# Interface Chemistry of a Minibinder for a Lactobacillus Acetyltransferase

Target, ribosomal-protein-alanine acetyltransferase from Lactobacillus: MEVFSNAPSAFPPRRPVIGGQEYCLRRADRDDIYQILLLEKEVYQGQLPWSQKIFAKELRRRDSLYLLLYFGSYLVGMVGCRFRFYQAHITYLAVVPQLQGRGLGTYLLTVILNEVKKQDLNKVTLEVRVENKKAQALYRHLGFRDNFIRRNYYTNVDRPDSDGLNMICDLRKKNYCQW

Starting design, a 94-residue minibinder: DQEEEAEKIIDRLFEYLLENPENFPDGVNFDKYKQLKEITFPLDEEDKDEIIITIRERKYEPSELLLVDVVTKGVPGFPMNVLISEEELEEILN

A model of the two together, with the target as the first chain:
Amino acid sequence: MEVFSNAPSAFPPRRPVIGGQEYCLRRADRDDIYQILLLEKEVYQGQLPWSQKIFAKELRRRDSLYLLLYFGSYLVGMVGCRFRFYQAHITYLAVVPQLQGRGLGTYLLTVILNEVKKQDLNKVTLEVRVENKKAQALYRHLGFRDNFIRRNYYTNVDRPDSDGLNMICDLRKKNYCQW
Amino acid sequence: DQEEEAEKIIDRLFEYLLENPENFPDGVNFDKYKQLKEITFPLDEEDKDEIIITIRERKYEPSELLLVDVVTKGVPGFPMNVLISEEELEEILN
Repeated sequence: MEVFSNAPSAFPPRRPVIGGQEYCLRRADRDDIYQILLLEKEVYQGQLPWSQKIFAKELRRRDSLYLLLYFGSYLVGMVGCRFRFYQAHITYLAVVPQLQGRGLGTYLLTVILNEVKKQDLNKVTLEVRVENKKAQALYRHLGFRDNFIRRNYYTNVDRPDSDGLNMICDLRKKNYCQW
Repeated sequence: DQEEEAEKIIDRLFEYLLENPENFPDGVNFDKYKQLKEITFPLDEEDKDEIIITIRERKYEPSELLLVDVVTKGVPGFPMNVLISEEELEEILN
């Protein structure tokens, strides 16, 4: 019996209005890699968690969904999720600093959680730096809770390794299914 | 190719969990375990991407099950914790 995936086969583009502004949400493809790298550079200030090679591989995977949020011609946000067996794992979330705090991260995560629910999956996980309290607060607002700590999960150049917090959302609970 | 080898092991671990869902713990207290072995799959030397599989045993209480922890560093992954016997783990790794 072979391993299978519950990733969505198609994702039609959408034009959400968020905070009075219209955006375009669509599935990423290889032609977007340059814009994705610019987004990553802006969000992570000289640290590039993922290389061009990683993005190229991820965009080809059949078990993953990567969504881009555009404002006009400008890429302003991205979310990625891997679907495997009976749960999903959020692999990437970024919103340009100038537009943080306007609900874009919430929107991107909500779209992903709805896709996971459509695939009849009931658990979603992610990792986040333990010091990243803003991201943790966003995830808790959406129904994620602390799961466990991975010591020294994140490598730093000039500082000791940082711990990672694994968080989990159970979509079977009423509070999580209202997205 | 080391990426392909790592993915095969990960796929076998997930296949094991489909048949043994009770061995997929929701949370793990790593302080209760000590490391026996670490297997590293370097995937991209330029980016220092790697998959790390760590095998641990219970420190204080006897257990027939090892804790297998899969971590992805620098690469998108699906980190997991698997409780599995030594014999079954040897089958998966070979």

The site on the target mixed basic side chains, including Lys53, Lys57, Arg82, Arg84, Lys123 and Arg150, with the rings of Trp50, Phe85, His89, Phe148 and Tyr153. The binder's first helix lay against target Arg84 and Phe85, and its third strand ran past Arg150 and Tyr153. The following loop placed binder Pro76, Phe78 and Pro79 across a target surface stretching from Trp50 and Ile54 to His89.

All structures and effects described here were predicted by computation and judged at the interface, not measured. Each candidate was made from, and compared with, the best design so far, called the reference.

## 1. D26M/D69V

The D26M/D69V candidate was predicted to weaken binding severely. In the reference, binder loop residue Asp26 formed a salt bridge with target Lys123 and a backbone hydrogen bond with Asn147, while Asp69, on the binder's third strand, paired with target Arg150. The candidate could not be docked reliably. Hydrophobic side chains cannot replace either charge pair, although the two losses could not be weighed separately.

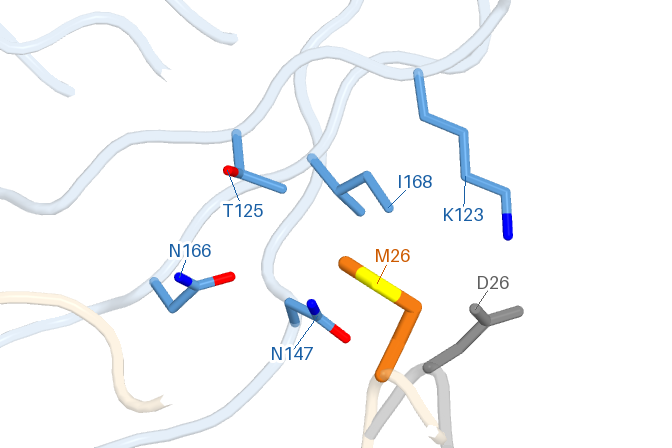
D26M, with the old side chain in gray, the new one in orange, and target residues including Lys123, Asn147 and Ile168 in blue. Throughout, dashed lines are the polar contacts of just the one model drawn; only those that persist from model to model count as bonds in the text.

## 2. E15H/V71I

E15H/V71I underperformed in silico by a wide margin. Binder Glu15, in the first helix, had only grazed target Phe85, whereas Val71, on the third strand, had rested against target Arg150 and Tyr153. No dependable complex emerged. Isoleucine's extra carbon may have crowded a close fit, but the histidine could also have contributed.

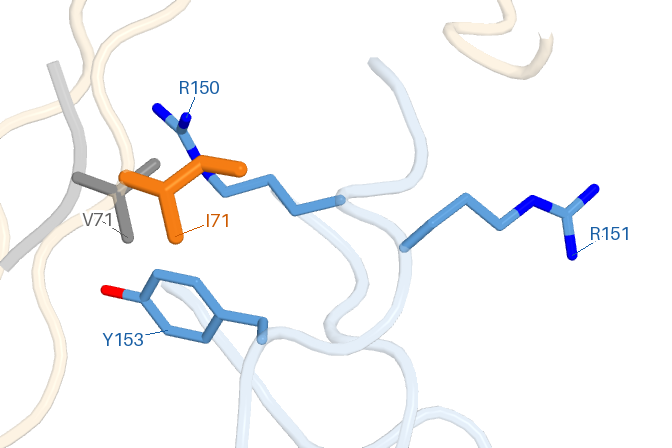
V71I beside target Arg150, Arg151 and Tyr153.

## 3. D69Y/F78L

For D69Y/F78L, the predicted effect was strongly negative. Binder Phe78 had nestled among target Arg82, Arg84, Gln87, Ala88 and His89, where a flat ring can lie against arginine and histidine side chains. Leucine lacks that face, and tyrosine at binder position 69 lacks the charge that paired with target Arg150. Either loss might explain why the binder's placement became uncertain.

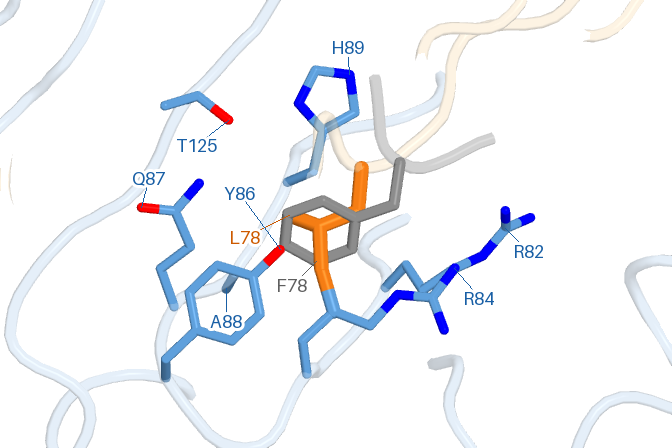
F78L among target residues including Arg82, Arg84, Gln87 and His89.

## 4. D11L

The single swap D11L was predicted to be very harmful. Asp11, in the binder's first helix, had formed a salt bridge with target Arg84, and with leucine there the model found no convincing binding mode. The charge pair probably secured the helix, and perhaps also positioned the arginine against binder Phe14 and Phe78.

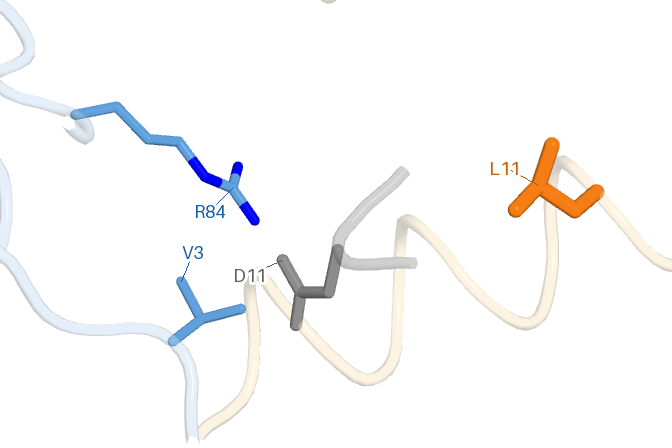
D11L overlaid on the reference pose, with target Val3 and Arg84.

## 5. K73F/F78Y

Combining K73F/F78Y was predicted to weaken binding greatly. Binder Lys73, on the third strand, had hydrogen-bonded to the backbone of target Asn152 and lain along Tyr153. A phenylalanine side chain cannot donate such a bond, while tyrosine at binder position 78 added a hydroxyl that may not have fitted near target Arg82 and His89. Without a trustworthy structure, neither explanation could be preferred.

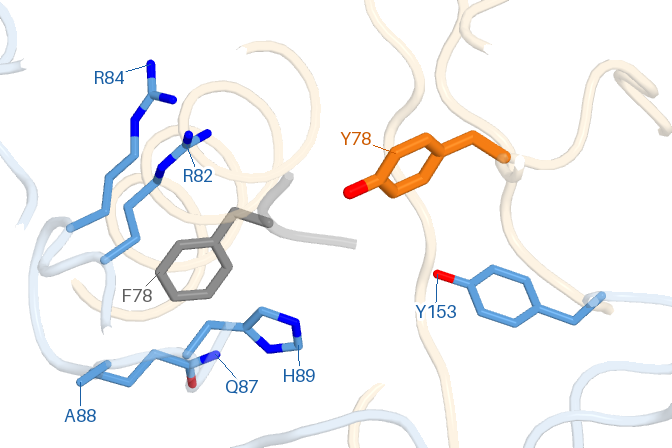
F78Y overlaid on the reference pose, near target Arg82, Arg84, His89 and Tyr153.

## 6. D47A

D47A was predicted to be harmless but brought no advantage, so it was not kept. Binder loop residue Asp47 had made only glancing contact with target Ser51, and alanine made no persistent contact. Elsewhere, binder Gly27 gained a backbone hydrogen bond to target Asn147, and binder Val75 settled against target Ile54. The acid appeared dispensable in this design.

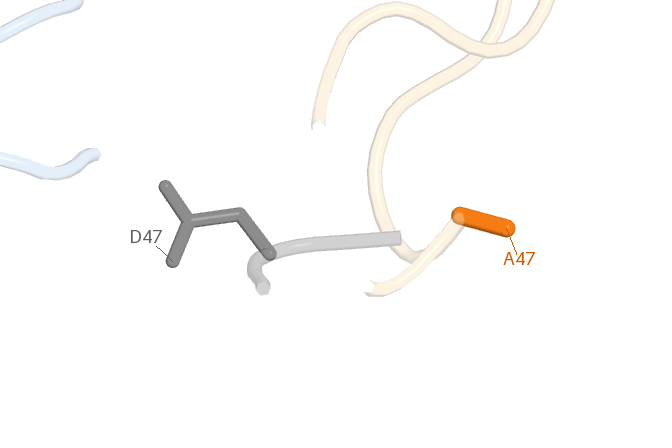
D47A, with the old binder laid onto the new pose and no target residue near enough to draw.

## 7. P79D

The P79D candidate badly underperformed the reference in silico. Pro79, in the binder loop after the third strand, had leaned on target His89, and its replacement left the complex poorly defined. Proline restricts the backbone and offers a nonpolar surface, so aspartate may have both loosened the loop and put charge where packing was needed.

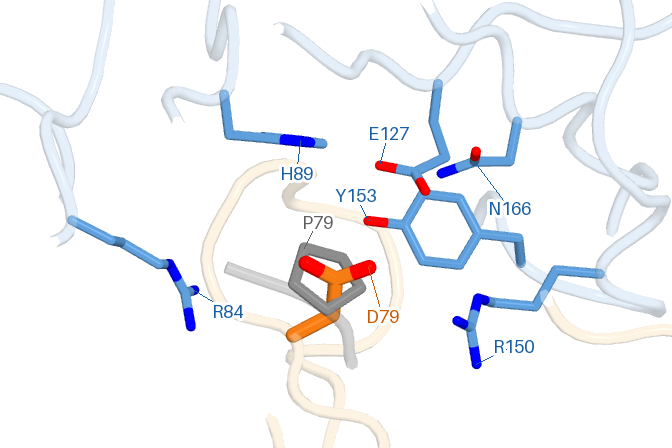
P79D with surrounding target residues, including His89, Glu127 and Arg150.

## 8. D69Q

On its own, D69Q had a large negative predicted effect. Glutamine kept binder position 69 polar but was longer and could not form the salt bridge to target Arg150, and no reliable arrangement was found. Polarity alone therefore seemed insufficient. Losing Asp69 might likewise have been enough to undermine candidates 1 and 3, whatever their other swaps did.

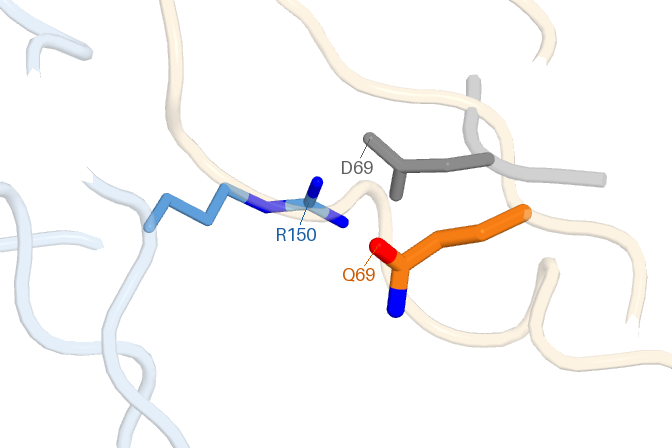
D69Q overlaid on the reference pose, opposite target Arg150.

## 9. L18K/N81F

The L18K/N81F candidate was predicted to strengthen binding greatly, and it became the reference. In the binder's first helix, Leu18 had contacted target Phe85, whereas Lys18 lay against target Phe4. On the fourth strand, binder Asn81 had skimmed target Phe148 and Arg150, whereas Phe81 packed against Phe148. Binder Asp26 and Val75 also gained contacts with target Ile168 and Ile54, respectively. Both a phenyl ring and lysine's hydrocarbon stem can cover aromatic surface, which plausibly helped, but neither swap was tested alone.

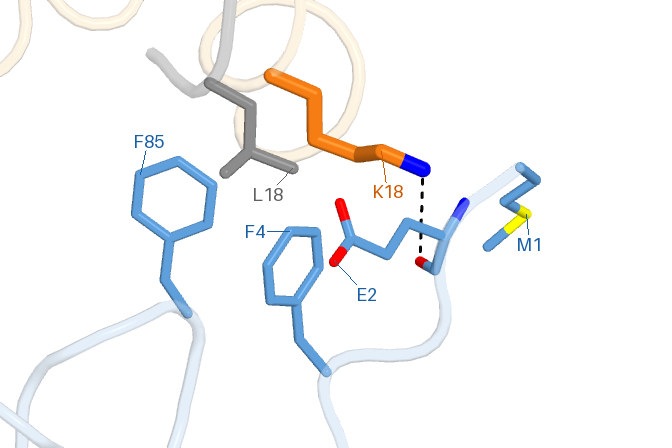
L18K with target Met1, Glu2, Phe4 and Phe85.

## 10. R58E

R58E was predicted to be highly harmful. Arg58, on the binder's second strand, had no lasting contact with the target, yet reversing its charge left the docking unresolved. The contacts did not explain this; one possibility is that another acid disturbed an already acidic binder.

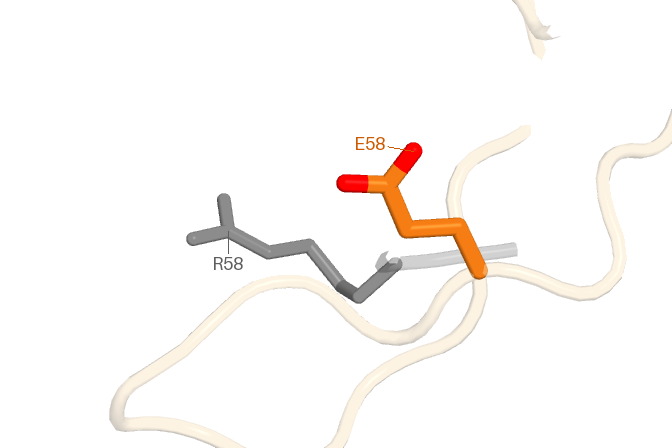
R58E overlaid on the reference pose, with no target residue within drawing range.

## 11. P25L

The predicted effect of P25L was positive, and the swap was carried forward. Neither proline nor leucine at this binder loop position engaged the target consistently, so direct contacts offered no explanation. Removing proline's constraint may have eased the fit of its binder neighbours, Phe24 and Asp26.

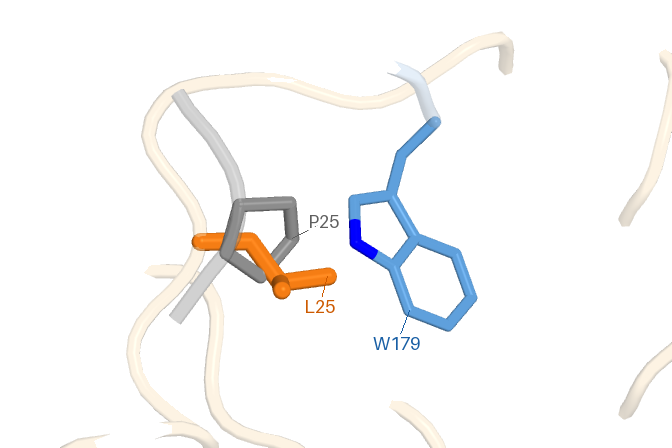
P25L shown with target Trp179.

## 12. D69L/F78R

D69L/F78R was predicted to weaken binding sharply. Leucine removed the binder's salt bridge to target Arg150, while arginine replaced a ring lying beside target Arg82 and Arg84 with a like charge. Lost attraction and new repulsion were both plausible, but the modelled complex was too uncertain to distinguish them.

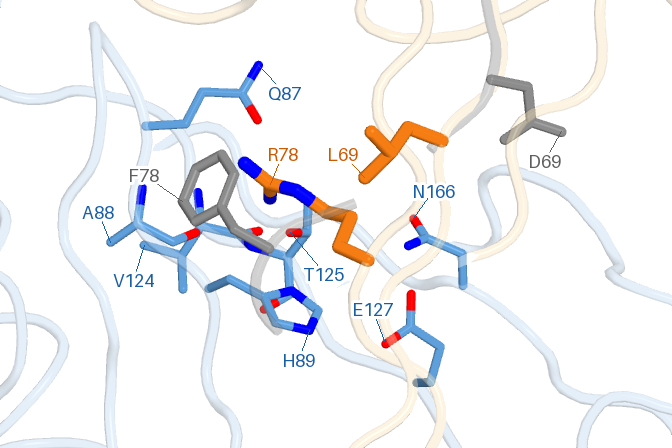
F78R and D69L overlaid on the reference pose, with target residues including Gln87, His89 and Glu127.

## 13. D69W/F78E

The pair D69W/F78E underperformed heavily in silico. Glutamate at binder position 78 could in principle complement target Arg82 and Arg84, but it gave up the ring's broad packing, and tryptophan could not reproduce the charge pair with target Arg150. No credible pose resulted. Because Asp69 was lost too, the glutamate's own effect remained unknown.

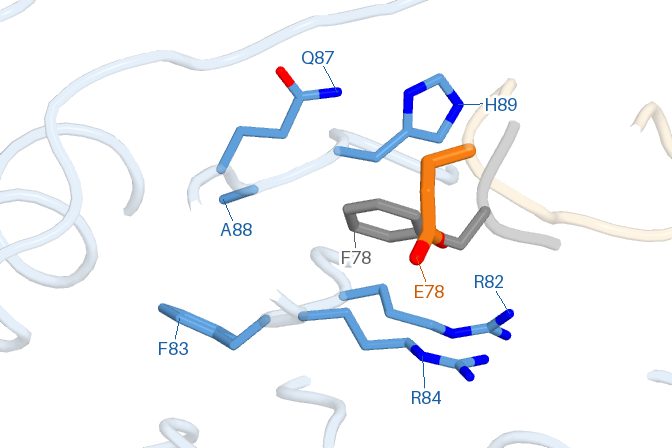
F78E amid target residues including Arg82, Arg84 and His89.

## 14. E64D

E64D had an essentially neutral predicted effect and was not retained. The swap shortened a binder loop side chain while preserving its charge. Neither version held a contact with the target, consistent with a tolerant position outside the interface.

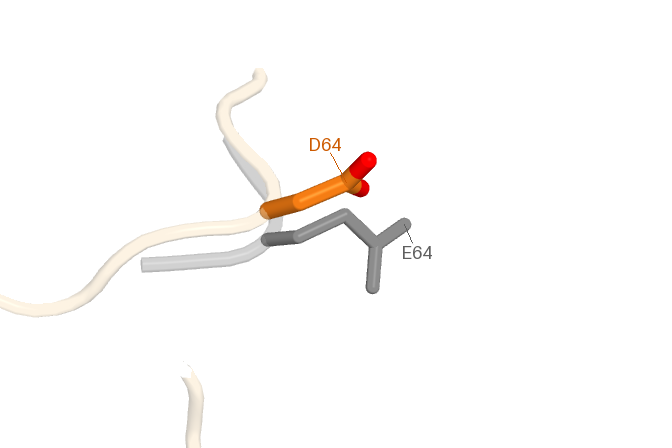
E64D, with no target residue close enough to appear.

## 15. Q35K

With Q35K, the candidate performed about as well in silico as the reference, which stayed in place. Neither glutamine nor lysine at this position on the binder's first strand met the target steadily, so the added charge presumably had little to attract or repel there.

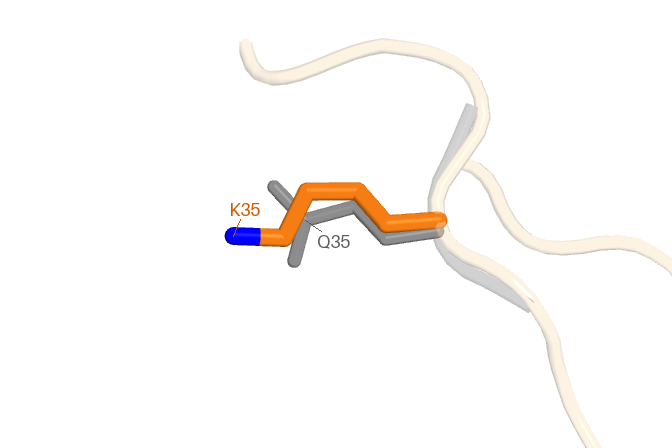
Q35K, too far from the target for any of its residues to be shown.

## 16. V75G

V75G was predicted to be helpful and was adopted into the reference. Binder loop residue Val75 had sat against target Ile54, whereas glycine merely brushed Trp50. However, binder Leu43 gained a backbone hydrogen bond to target Lys57, binder Asp47 gained a hydrogen bond to target Ser51, and binder Asp44 recovered its original salt bridge with target Lys53. A smaller, more flexible residue may have let this other binder loop settle against the target, trading one nonpolar contact for polar ones.

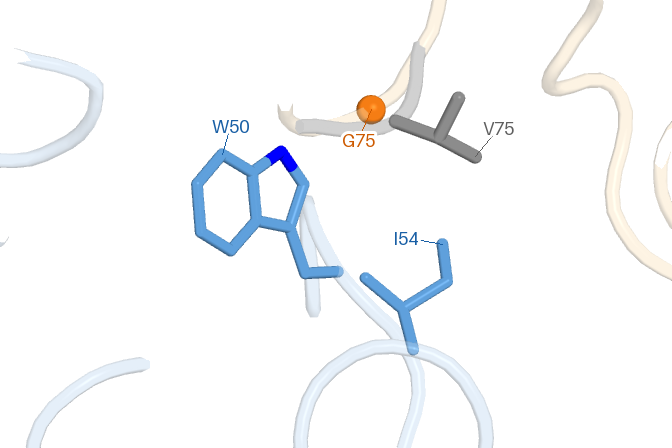
V75G next to target Trp50 and Ile54.

## 17. E15K

E15K was predicted to leave binding about the same and was not carried forward. Neither residue at this binder helix position maintained a target contact, although binder Lys18 lost its packing with target Phe4. That tolerance hinted that V71I had been the problem in candidate 2, and that Phe81 mattered more than Lys18 in candidate 9. Both inferences were indirect.

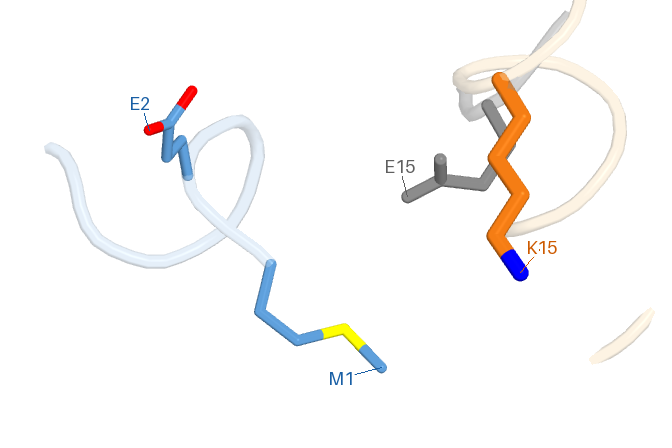
E15K near target Met1 and Glu2.

## 18. D69A/G75R

The predicted effect of D69A/G75R was markedly negative. Binder Ala69 no longer reached target Arg150, and Arg75, replacing the glycine near target Trp50, brought positive charge close to target Lys57 and Arg61.

Other contacts shifted too. Binder Phe24 moved from target Gln87 to Tyr86, binder Lys73 paired with target Asp161, and binder Gly77 gained a backbone hydrogen bond to target His89. Meanwhile, binder Glu7 lost a salt bridge to target Arg61, and binder Asp26 lost a hydrogen bond to target Gln87. The gains apparently could not offset the lost pairings and the likely repulsion.

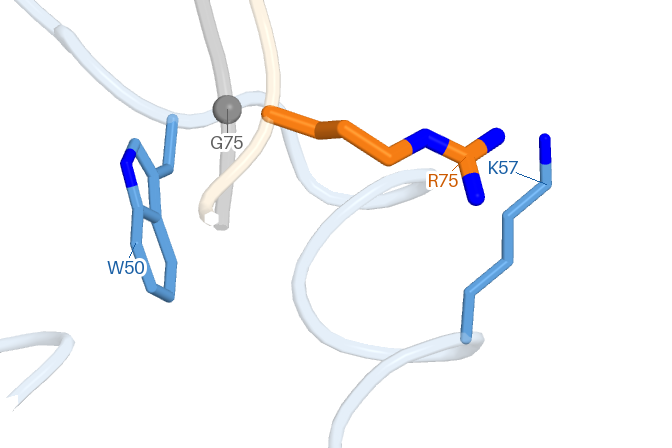
G75R with target Trp50 and Lys57.

## The resulting design and the target's preferences

The best design was candidate 16, which carried L18K/P25L/V75G/N81F and far outperformed the starting design in silico, with a confidently predicted interface.

Its sequence was: DQEEEAEKIIDRLFEYLKENPENFLDGVNFDKYKQLKEITFPLDEEDKDEIIITIRERKYEPSELLLVDVVTKGGPGFPMFVLISEEELEEILN

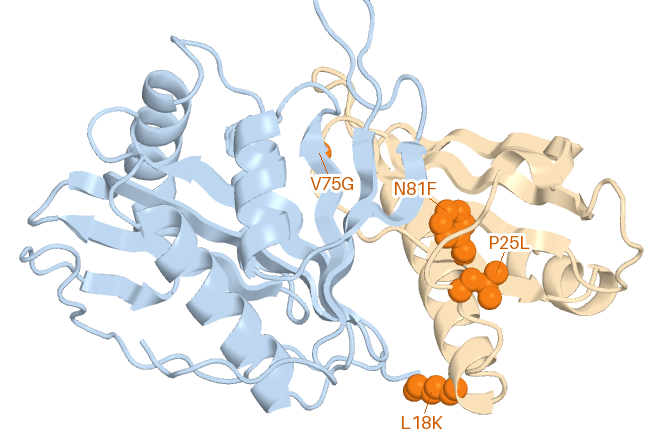
The whole final complex, with the target in pale blue, the binder in pale orange and side chains that differ from the start as orange spheres.

The predictions favored acidic binder residues facing the target's basic ones. The clearest cases were Asp11 against target Arg84 and Asp69 against target Arg150, each supported by a single swap. Binder Glu3, Glu7, Asp26 and Asp44 extended this pattern, though their individual contributions were not established.

Between the charge pairs, the favored design used aromatic and compact nonpolar side chains: Phe14 on target Arg84 and Phe85, Val71 on Arg150 and Tyr153, Pro76 on Trp50 and Ile54, Phe78 and Pro79 around His89, and Phe81 on Phe148. Binder Lys73 added a hydrogen bond to target Asn152. Of these binder positions, only Pro79 was tested alone; every candidate lacking Phe78 fared poorly, but each carried a second swap. In the binder's loops, the predictions also preferred glycine to valine at 75 and leucine to proline at 25, apparently for indirect reasons.

The predictions argued against neutralizing binder Asp11 or Asp69, putting an acid in place of Pro79 or Arg58 and, less certainly, enlarging Val71 or placing positive charge at 75 or 78, beside the target's own basic residues.